Reading the interface of an acylphosphatase minibinder

Target, an acylphosphatase from Planctomycetota: MIPTSQTTSERVVFLGRVQGVGFRQRTRSLARRFPVIGYVRNQADGSVELVVQGPMTGVNGLIEAIEADFAGMISQSERQPWPRSEEFAGFDIRF

Starting binder, 86 residues: MGLFGLFSSPRERAMAKAHKKIIRLLSKGKKKEARAAMREYKRKFGLNEREAIKVLRKLLRKIPEVPPGSVEEDAEIIWEKIAEVR

The site on the target spans a loop from Q19 to G22, a helix bearing R24, Q25, R28 and R32, strand residues R41 and N42, and the C-terminal stretch from F91 to F95. Every structure and outcome here comes from prediction, and nothing was measured. Each variant carries mutations in the binder and is compared with the incumbent, the best design so far.

Q: On binder helix 4, E73 pairs with target R24 and hydrogen-bonds to the G22 backbone. I77 rests against target Q25, I93 and F95, I78 against F95, and K81 pairs with target D92 near R28. Evaluate the effect of E73I/I77T/I78F/K81R on predicted affinity.

A: Predicted affinity decreases, and no reliable binding pose emerges. Losing a charge pair while reshaping the hydrophobic face may be too disruptive, but no single mutation can be blamed.

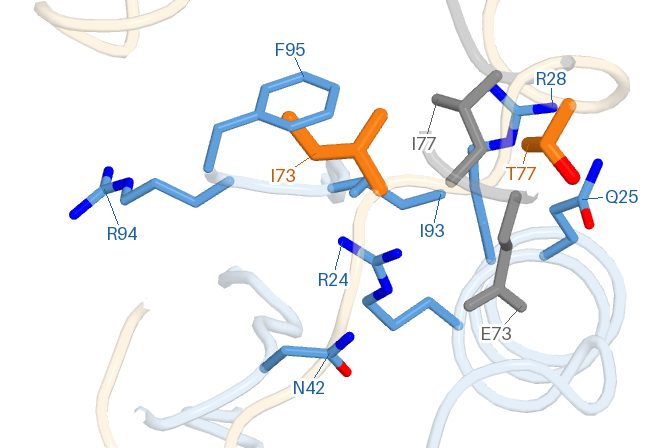
E73I and I77T laid onto the earlier pose near target R24, Q25, I93 and F95, with old side chains gray, new ones orange and target residues blue. Dashes in these pictures mark polar contacts in a single prediction; some don't hold up in repeat predictions, and the text doesn't count them.

Q: Binder K81 forms a salt bridge with target D92 but lies near the like-charged R28. If K81Y were made, would you expect a stronger or weaker binder?

A: Weaker, by prediction, with no trustworthy placement on the target. In this background, the ring apparently cannot make up for the lost salt bridge.

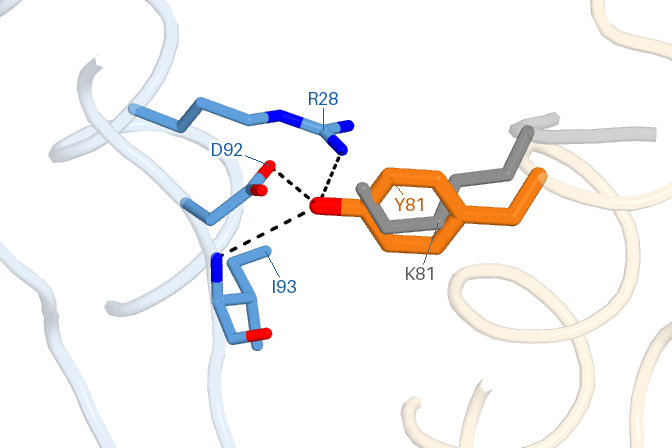
K81Y beside target R28, D92 and I93.

Q: Binder E73 reaches target R24 and the G22 backbone. Compared with the incumbent, does E73S have improved predicted binding?

A: No, predicted binding has declined, and the pose is uncertain. Serine is uncharged and probably too short to bridge the loop and the arginine.

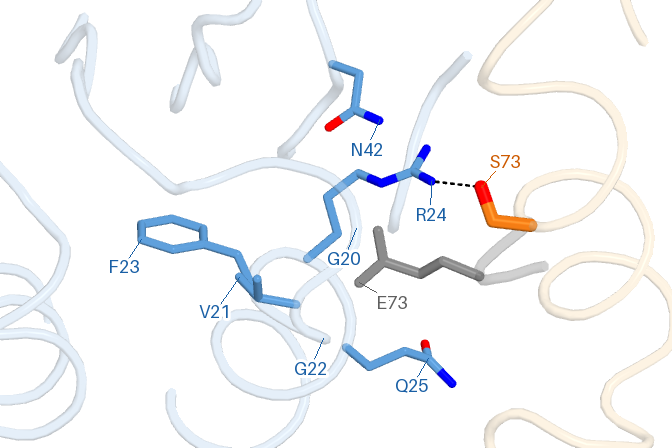
E73S beside target G20 to Q25 and N42.

Q: Binder R24 (helix 1), E51 (helix 3) and A83 (helix 4) make no lasting target contact, while E73 holds the target's R24 and G22. Does R24K/E51K/E73T/A83L improve the modelled fit?

A: No, predicted binding worsens, without a dependable pose. E73T is the likeliest cause, since it alone replaces a contact residue, though it is not isolated here.

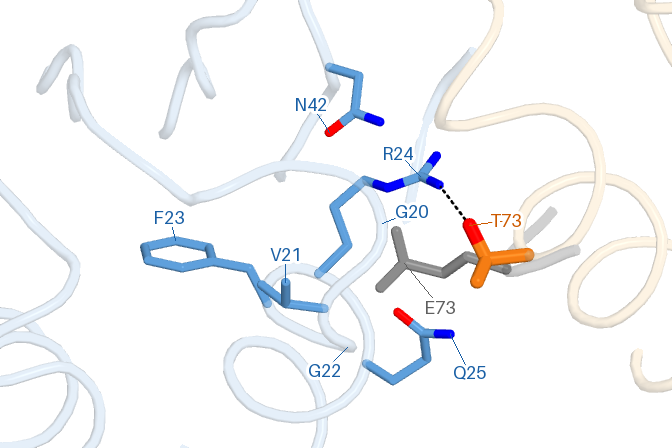
E73T beside target G20 to Q25 and N42.

Q: Binder I77 nestles against target Q25, I93 and F95. Evaluate the effect of I77E on predicted affinity.

A: Predicted affinity decreases, and the binder finds no convincing position. A carboxylate is probably costly to bury against the nonpolar I93 and F95.

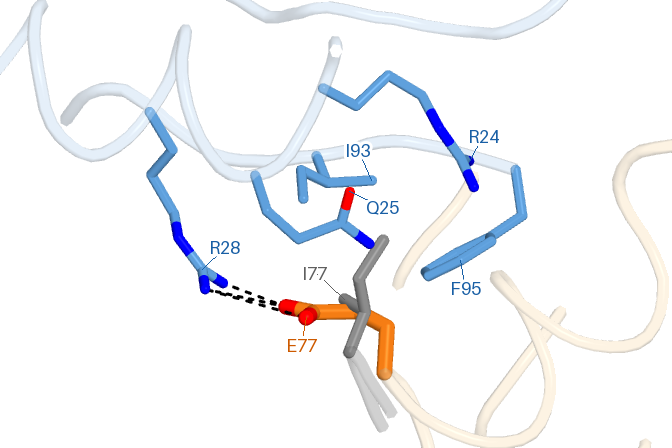
I77E among target R24, Q25, R28, I93 and F95.

Q: Binder K81 still pairs with target D92, close to R28. Would K81W give a stronger or weaker binder in the model?

A: Weaker in the model, with no reliable pose. As with tyrosine in this background, a bulky ring seems a poor trade for the charge pair.

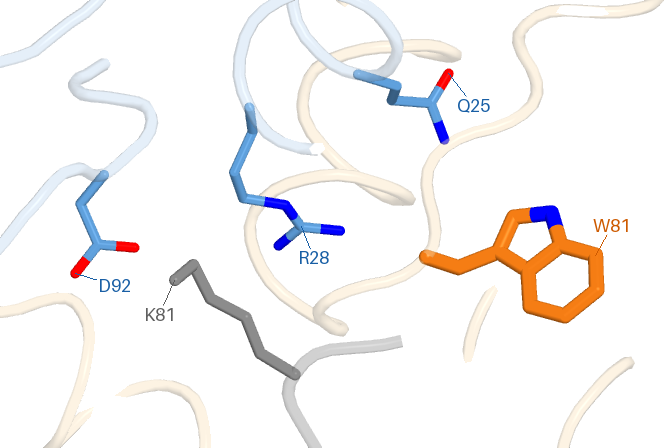
K81W laid onto the earlier pose near target Q25, R28 and D92.

Q: Binder E76, on helix 4, has no persistent contact with the target. Has predicted binding improved in the E76A version?

A: No, predicted binding is on a par, and the incumbent stays. Alanine makes no lasting contact either, so this side chain probably matters little to the interface.

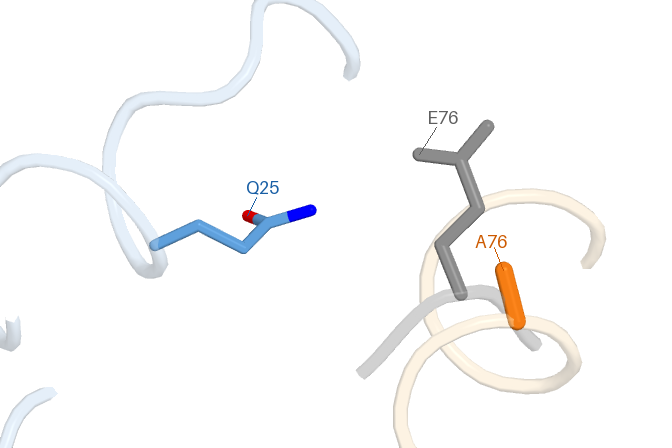
E76A near target Q25.

Q: Binder G69, on helix 4, grazes target G20. Does G69I improve predicted complementarity?

A: No, predicted binding worsens, and the docking is uncertain. A branched side chain may crowd the target or strain the binder's backbone, though so faint a contact cannot settle which.

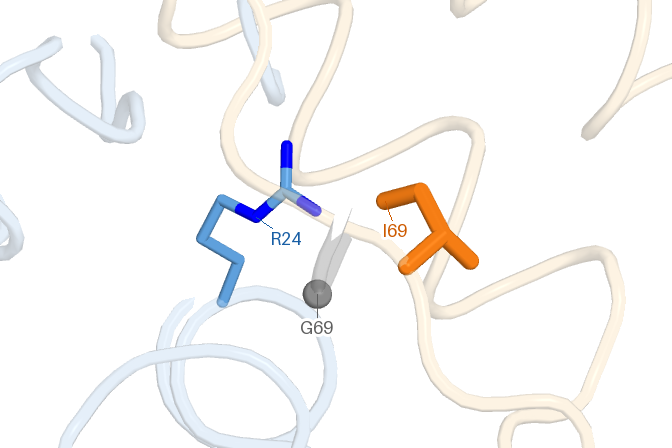
G69I laid onto the earlier pose near target R24.

Q: Binder L26, on helix 1, leans on target F95. Evaluate the effect of L26S on predicted affinity.

A: Predicted affinity increases, and L26S enters the incumbent. Serine only brushes target I93, R94 and F95, and binder K81 no longer sits close to target R28. A smaller side chain may let the binder settle more comfortably around the target's C-terminus.

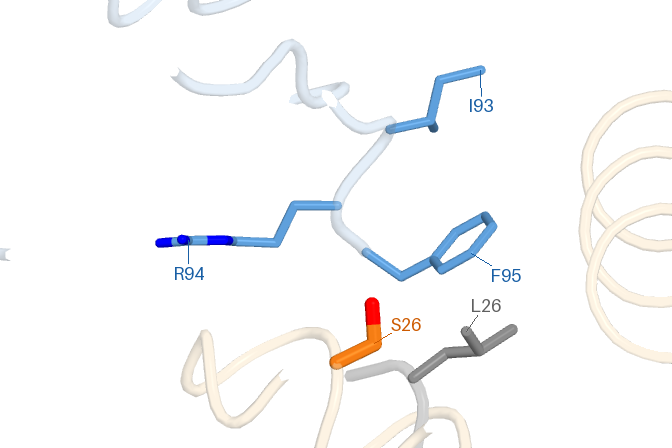
L26S beside target I93, R94 and F95.

Q: Binder G29, in a loop, skims target E86 and R94, and K31, on helix 2, skims A89, G90 and D92. E73 now engages target G20, G22, R24 and Q25, while K81 pairs with D92. Would you expect G29V/K31E/E73D/K81Q to bind more strongly or more weakly?

A: Much more weakly, by prediction, with no credible pose. Aspartate keeps the charge at 73 but shortens its reach, and two lysines near target D92 disappear. Any of these changes could contribute.

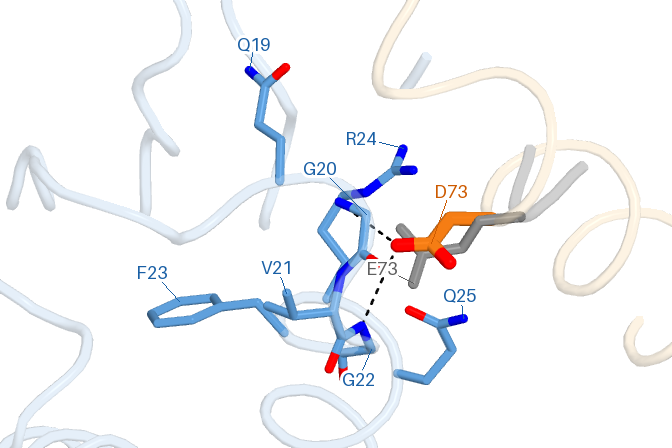
E73D beside target Q19 to Q25.

Q: Binder G29 lightly touches target E86 and R94, G69 touches G20, and S70 grazes Q19, G20 and N42. E73 holds the target's loop and R24. Does G29W/G69K/S70N/E73N bind better than the incumbent in the model?

A: No, predicted binding has declined sharply, and the pose is unresolved. The variant neutralizes position 73 and enlarges two glycines, and these effects cannot be separated.

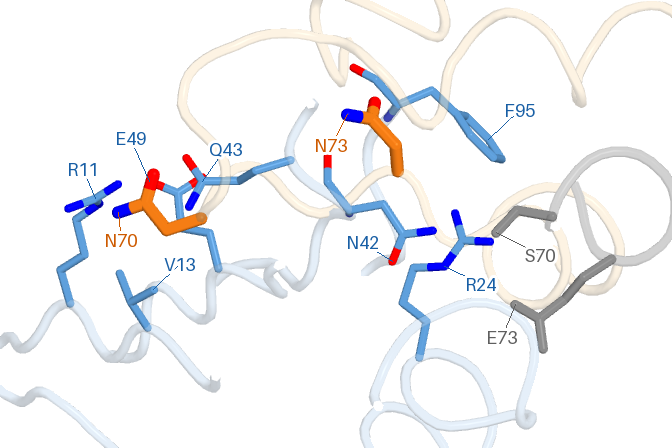
E73N and S70N laid onto the earlier pose near target R24, N42, Q43 and F95.

Q: With serine at 26, binder K81 retains its salt bridge to target D92. Does K81Y improve predicted complementarity in this setting?

A: Yes, predicted binding improves, and Y81 is kept. It lies against target R28 and hydrogen-bonds to R28, D92 and the I93 backbone, while binder K31 takes over the pairing with D92. Only L26S distinguishes this from the earlier K81Y variant, so serine probably permits a seating that suits the ring.

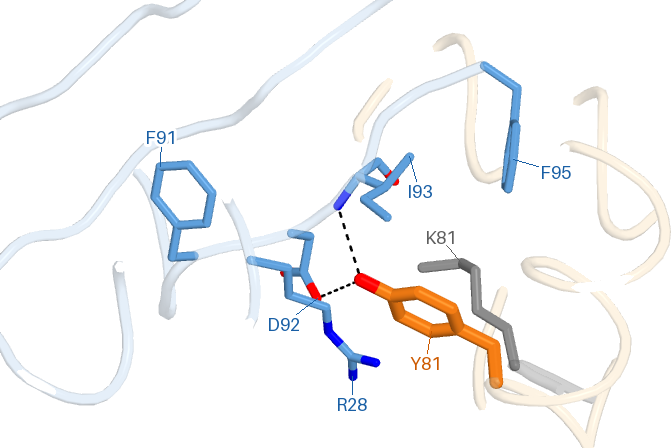
K81Y among target R28, F91, D92, I93 and F95.

Q: Binder Y81 rests on target R28 and hydrogen-bonds to R28, D92 and the I93 backbone. Evaluate the effect of Y81F on predicted affinity.

A: Predicted affinity decreases. Phenylalanine lies against target I93 and F95 without those hydrogen bonds, and binder E84 loses its salt bridge to target R28. The hydroxyl is the only chemical difference, so it probably fixes the ring in its useful position.

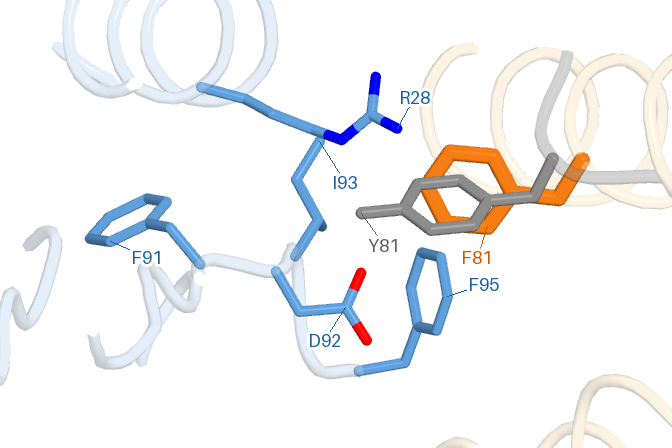
Y81F among target R28, F91, D92, I93 and F95.

Q: Binder S27, on helix 1, makes only glancing contact with target R41, R94 and F95. Would S27Y make a stronger or weaker predicted binder?

A: Stronger in the prediction, so it becomes the incumbent. The ring packs against target F95, and binder E80 gains a hydrogen bond to target Q25 as E73 stops leaning on that residue. The added aromatic contact plausibly helps.

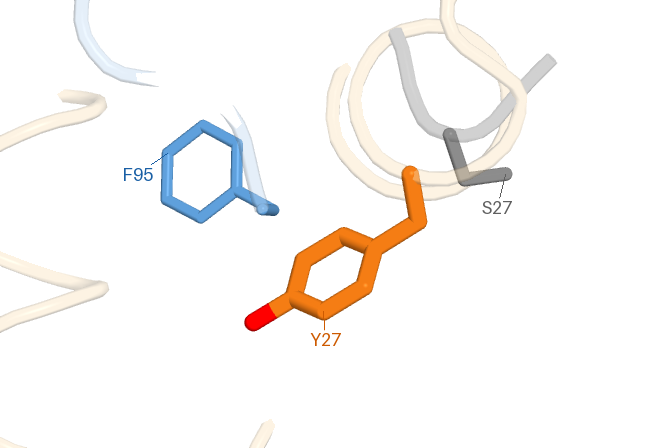
S27Y beside target F95, with the old binder laid onto the new pose.

Q: Binder Y27 rests on target F95, K31 pairs with target D92, R35 on helix 2 has no regular contact, and S70 brushes target N42. Has predicted binding improved with Y27S/K31T/R35K/S70I?

A: Yes, predicted binding has improved, and all four mutations carry forward. K35 replaces K31 as the partner of target D92, I70 packs against target Q19, and S27 returns to glancing contact.

Elsewhere, binder S26 trades packing on target F95 for a hydrogen bond to its backbone, Y81 packs on target D92, and E73 regains target Q25. Binder E80 lets go of Q25, and I77 of target R24. No one mutation earns the credit, but Y27 is evidently dispensable in this combination.

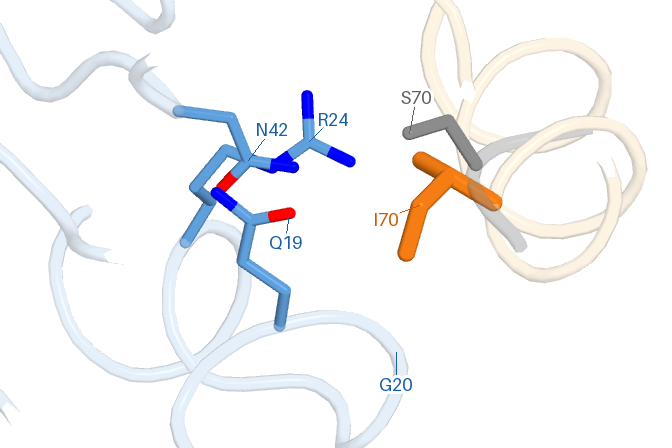
S70I beside target Q19, G20, R24 and N42.

Q: Binder S26 hydrogen-bonds to the target's F95 backbone, K35 pairs with D92, I78 rests on F95, and Y81 engages R28, D92 and I93. Does S26D/K35R/I78L/Y81Q improve the modelled fit?

A: No, predicted binding worsens greatly. D26, R35 and L78 preserve their predecessors' contacts, with D26 also touching target R94, but Q81 keeps only the bond to the target's I93 backbone. Losing tyrosine is the likeliest cause, although an aspartate beside the target's C-terminus could also hurt.

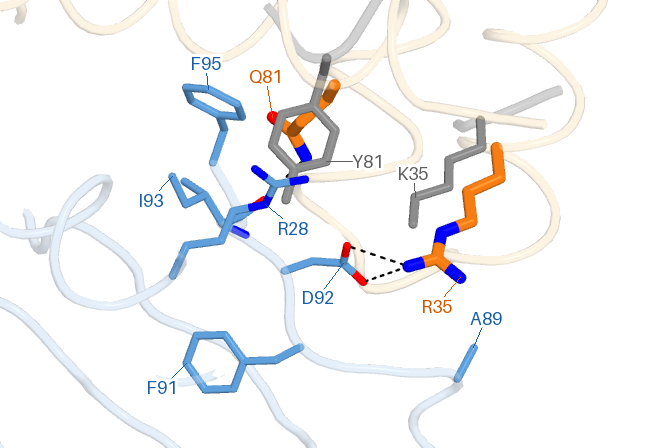
Y81Q and K35R near target R28, F91, D92, I93 and F95.

Q: Binder I77 remains seated against target Q25, I93 and F95. Evaluate the effect of I77F on predicted affinity.

A: Predicted affinity decreases steeply, leaving no reliable pose. Phenylalanine is hydrophobic but larger and flatter, which suggests that this spot selects for shape as well as nonpolar character.

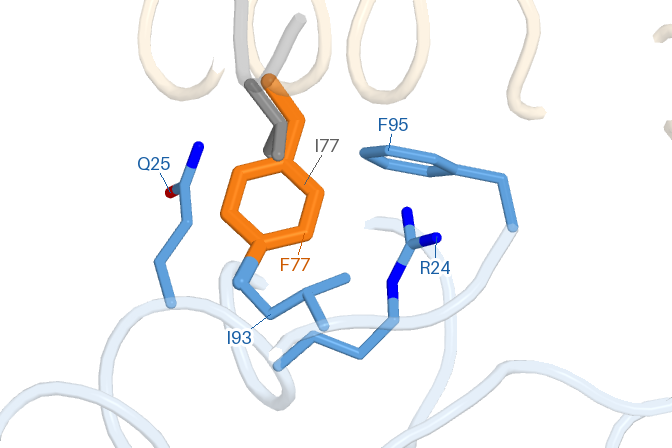
I77F among target R24, Q25, I93 and F95.

Q: Binder E73 now hydrogen-bonds to the backbone of target G20 and V21, lies against G20 and Q25, and pairs with R24. Would you expect E73S to give a stronger or weaker binder here?

A: A far weaker one, by prediction. Serine makes no lasting contact, binder I70 leaves target Q19, and Y81 loses its hold on target D92. Such distant losses suggest that glutamate positions the whole helix.

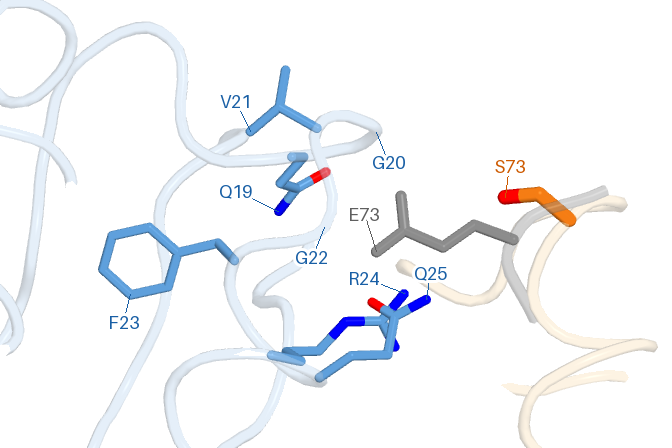
E73S beside target Q19 to Q25.

The best design carries L26S/K31T/R35K/S70I/K81Y relative to the start. It is predicted to bind far better, with a confidently modelled interface.

Final binder: MGLFGLFSSPRERAMAKAHKKIIRLSSKGKTKEAKAAMREYKRKFGLNEREAIKVLRKLLRKIPEVPPGIVEEDAEIIWEYIAEVR

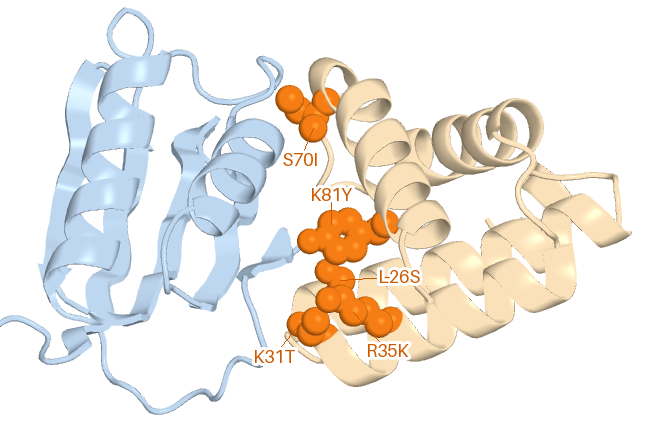
The final complex, with the target pale blue, the binder pale orange and side chains that differ from the start as orange spheres.

The predictions favor an interface carried by binder helix 4. Position 73 wants glutamate, long enough to reach the backbone of the target's glycine-rich loop and charged to pair with target R24. Position 77 wants isoleucine against target I93 and F95. Position 81 wants tyrosine, with its ring and hydroxyl among target R28, D92 and I93, an advantage seen only once binder position 26 is a small serine.

Supporting contacts, none tested alone, include binder D74 with target R24 and F95, I70 with Q19, I78 with F95, K35 with D92, and E84 with R28 and R32. The predictions argue against shortening or neutralizing E73, placing a charge or a ring at 77, putting isoleucine at 69, or removing the hydroxyl at 81.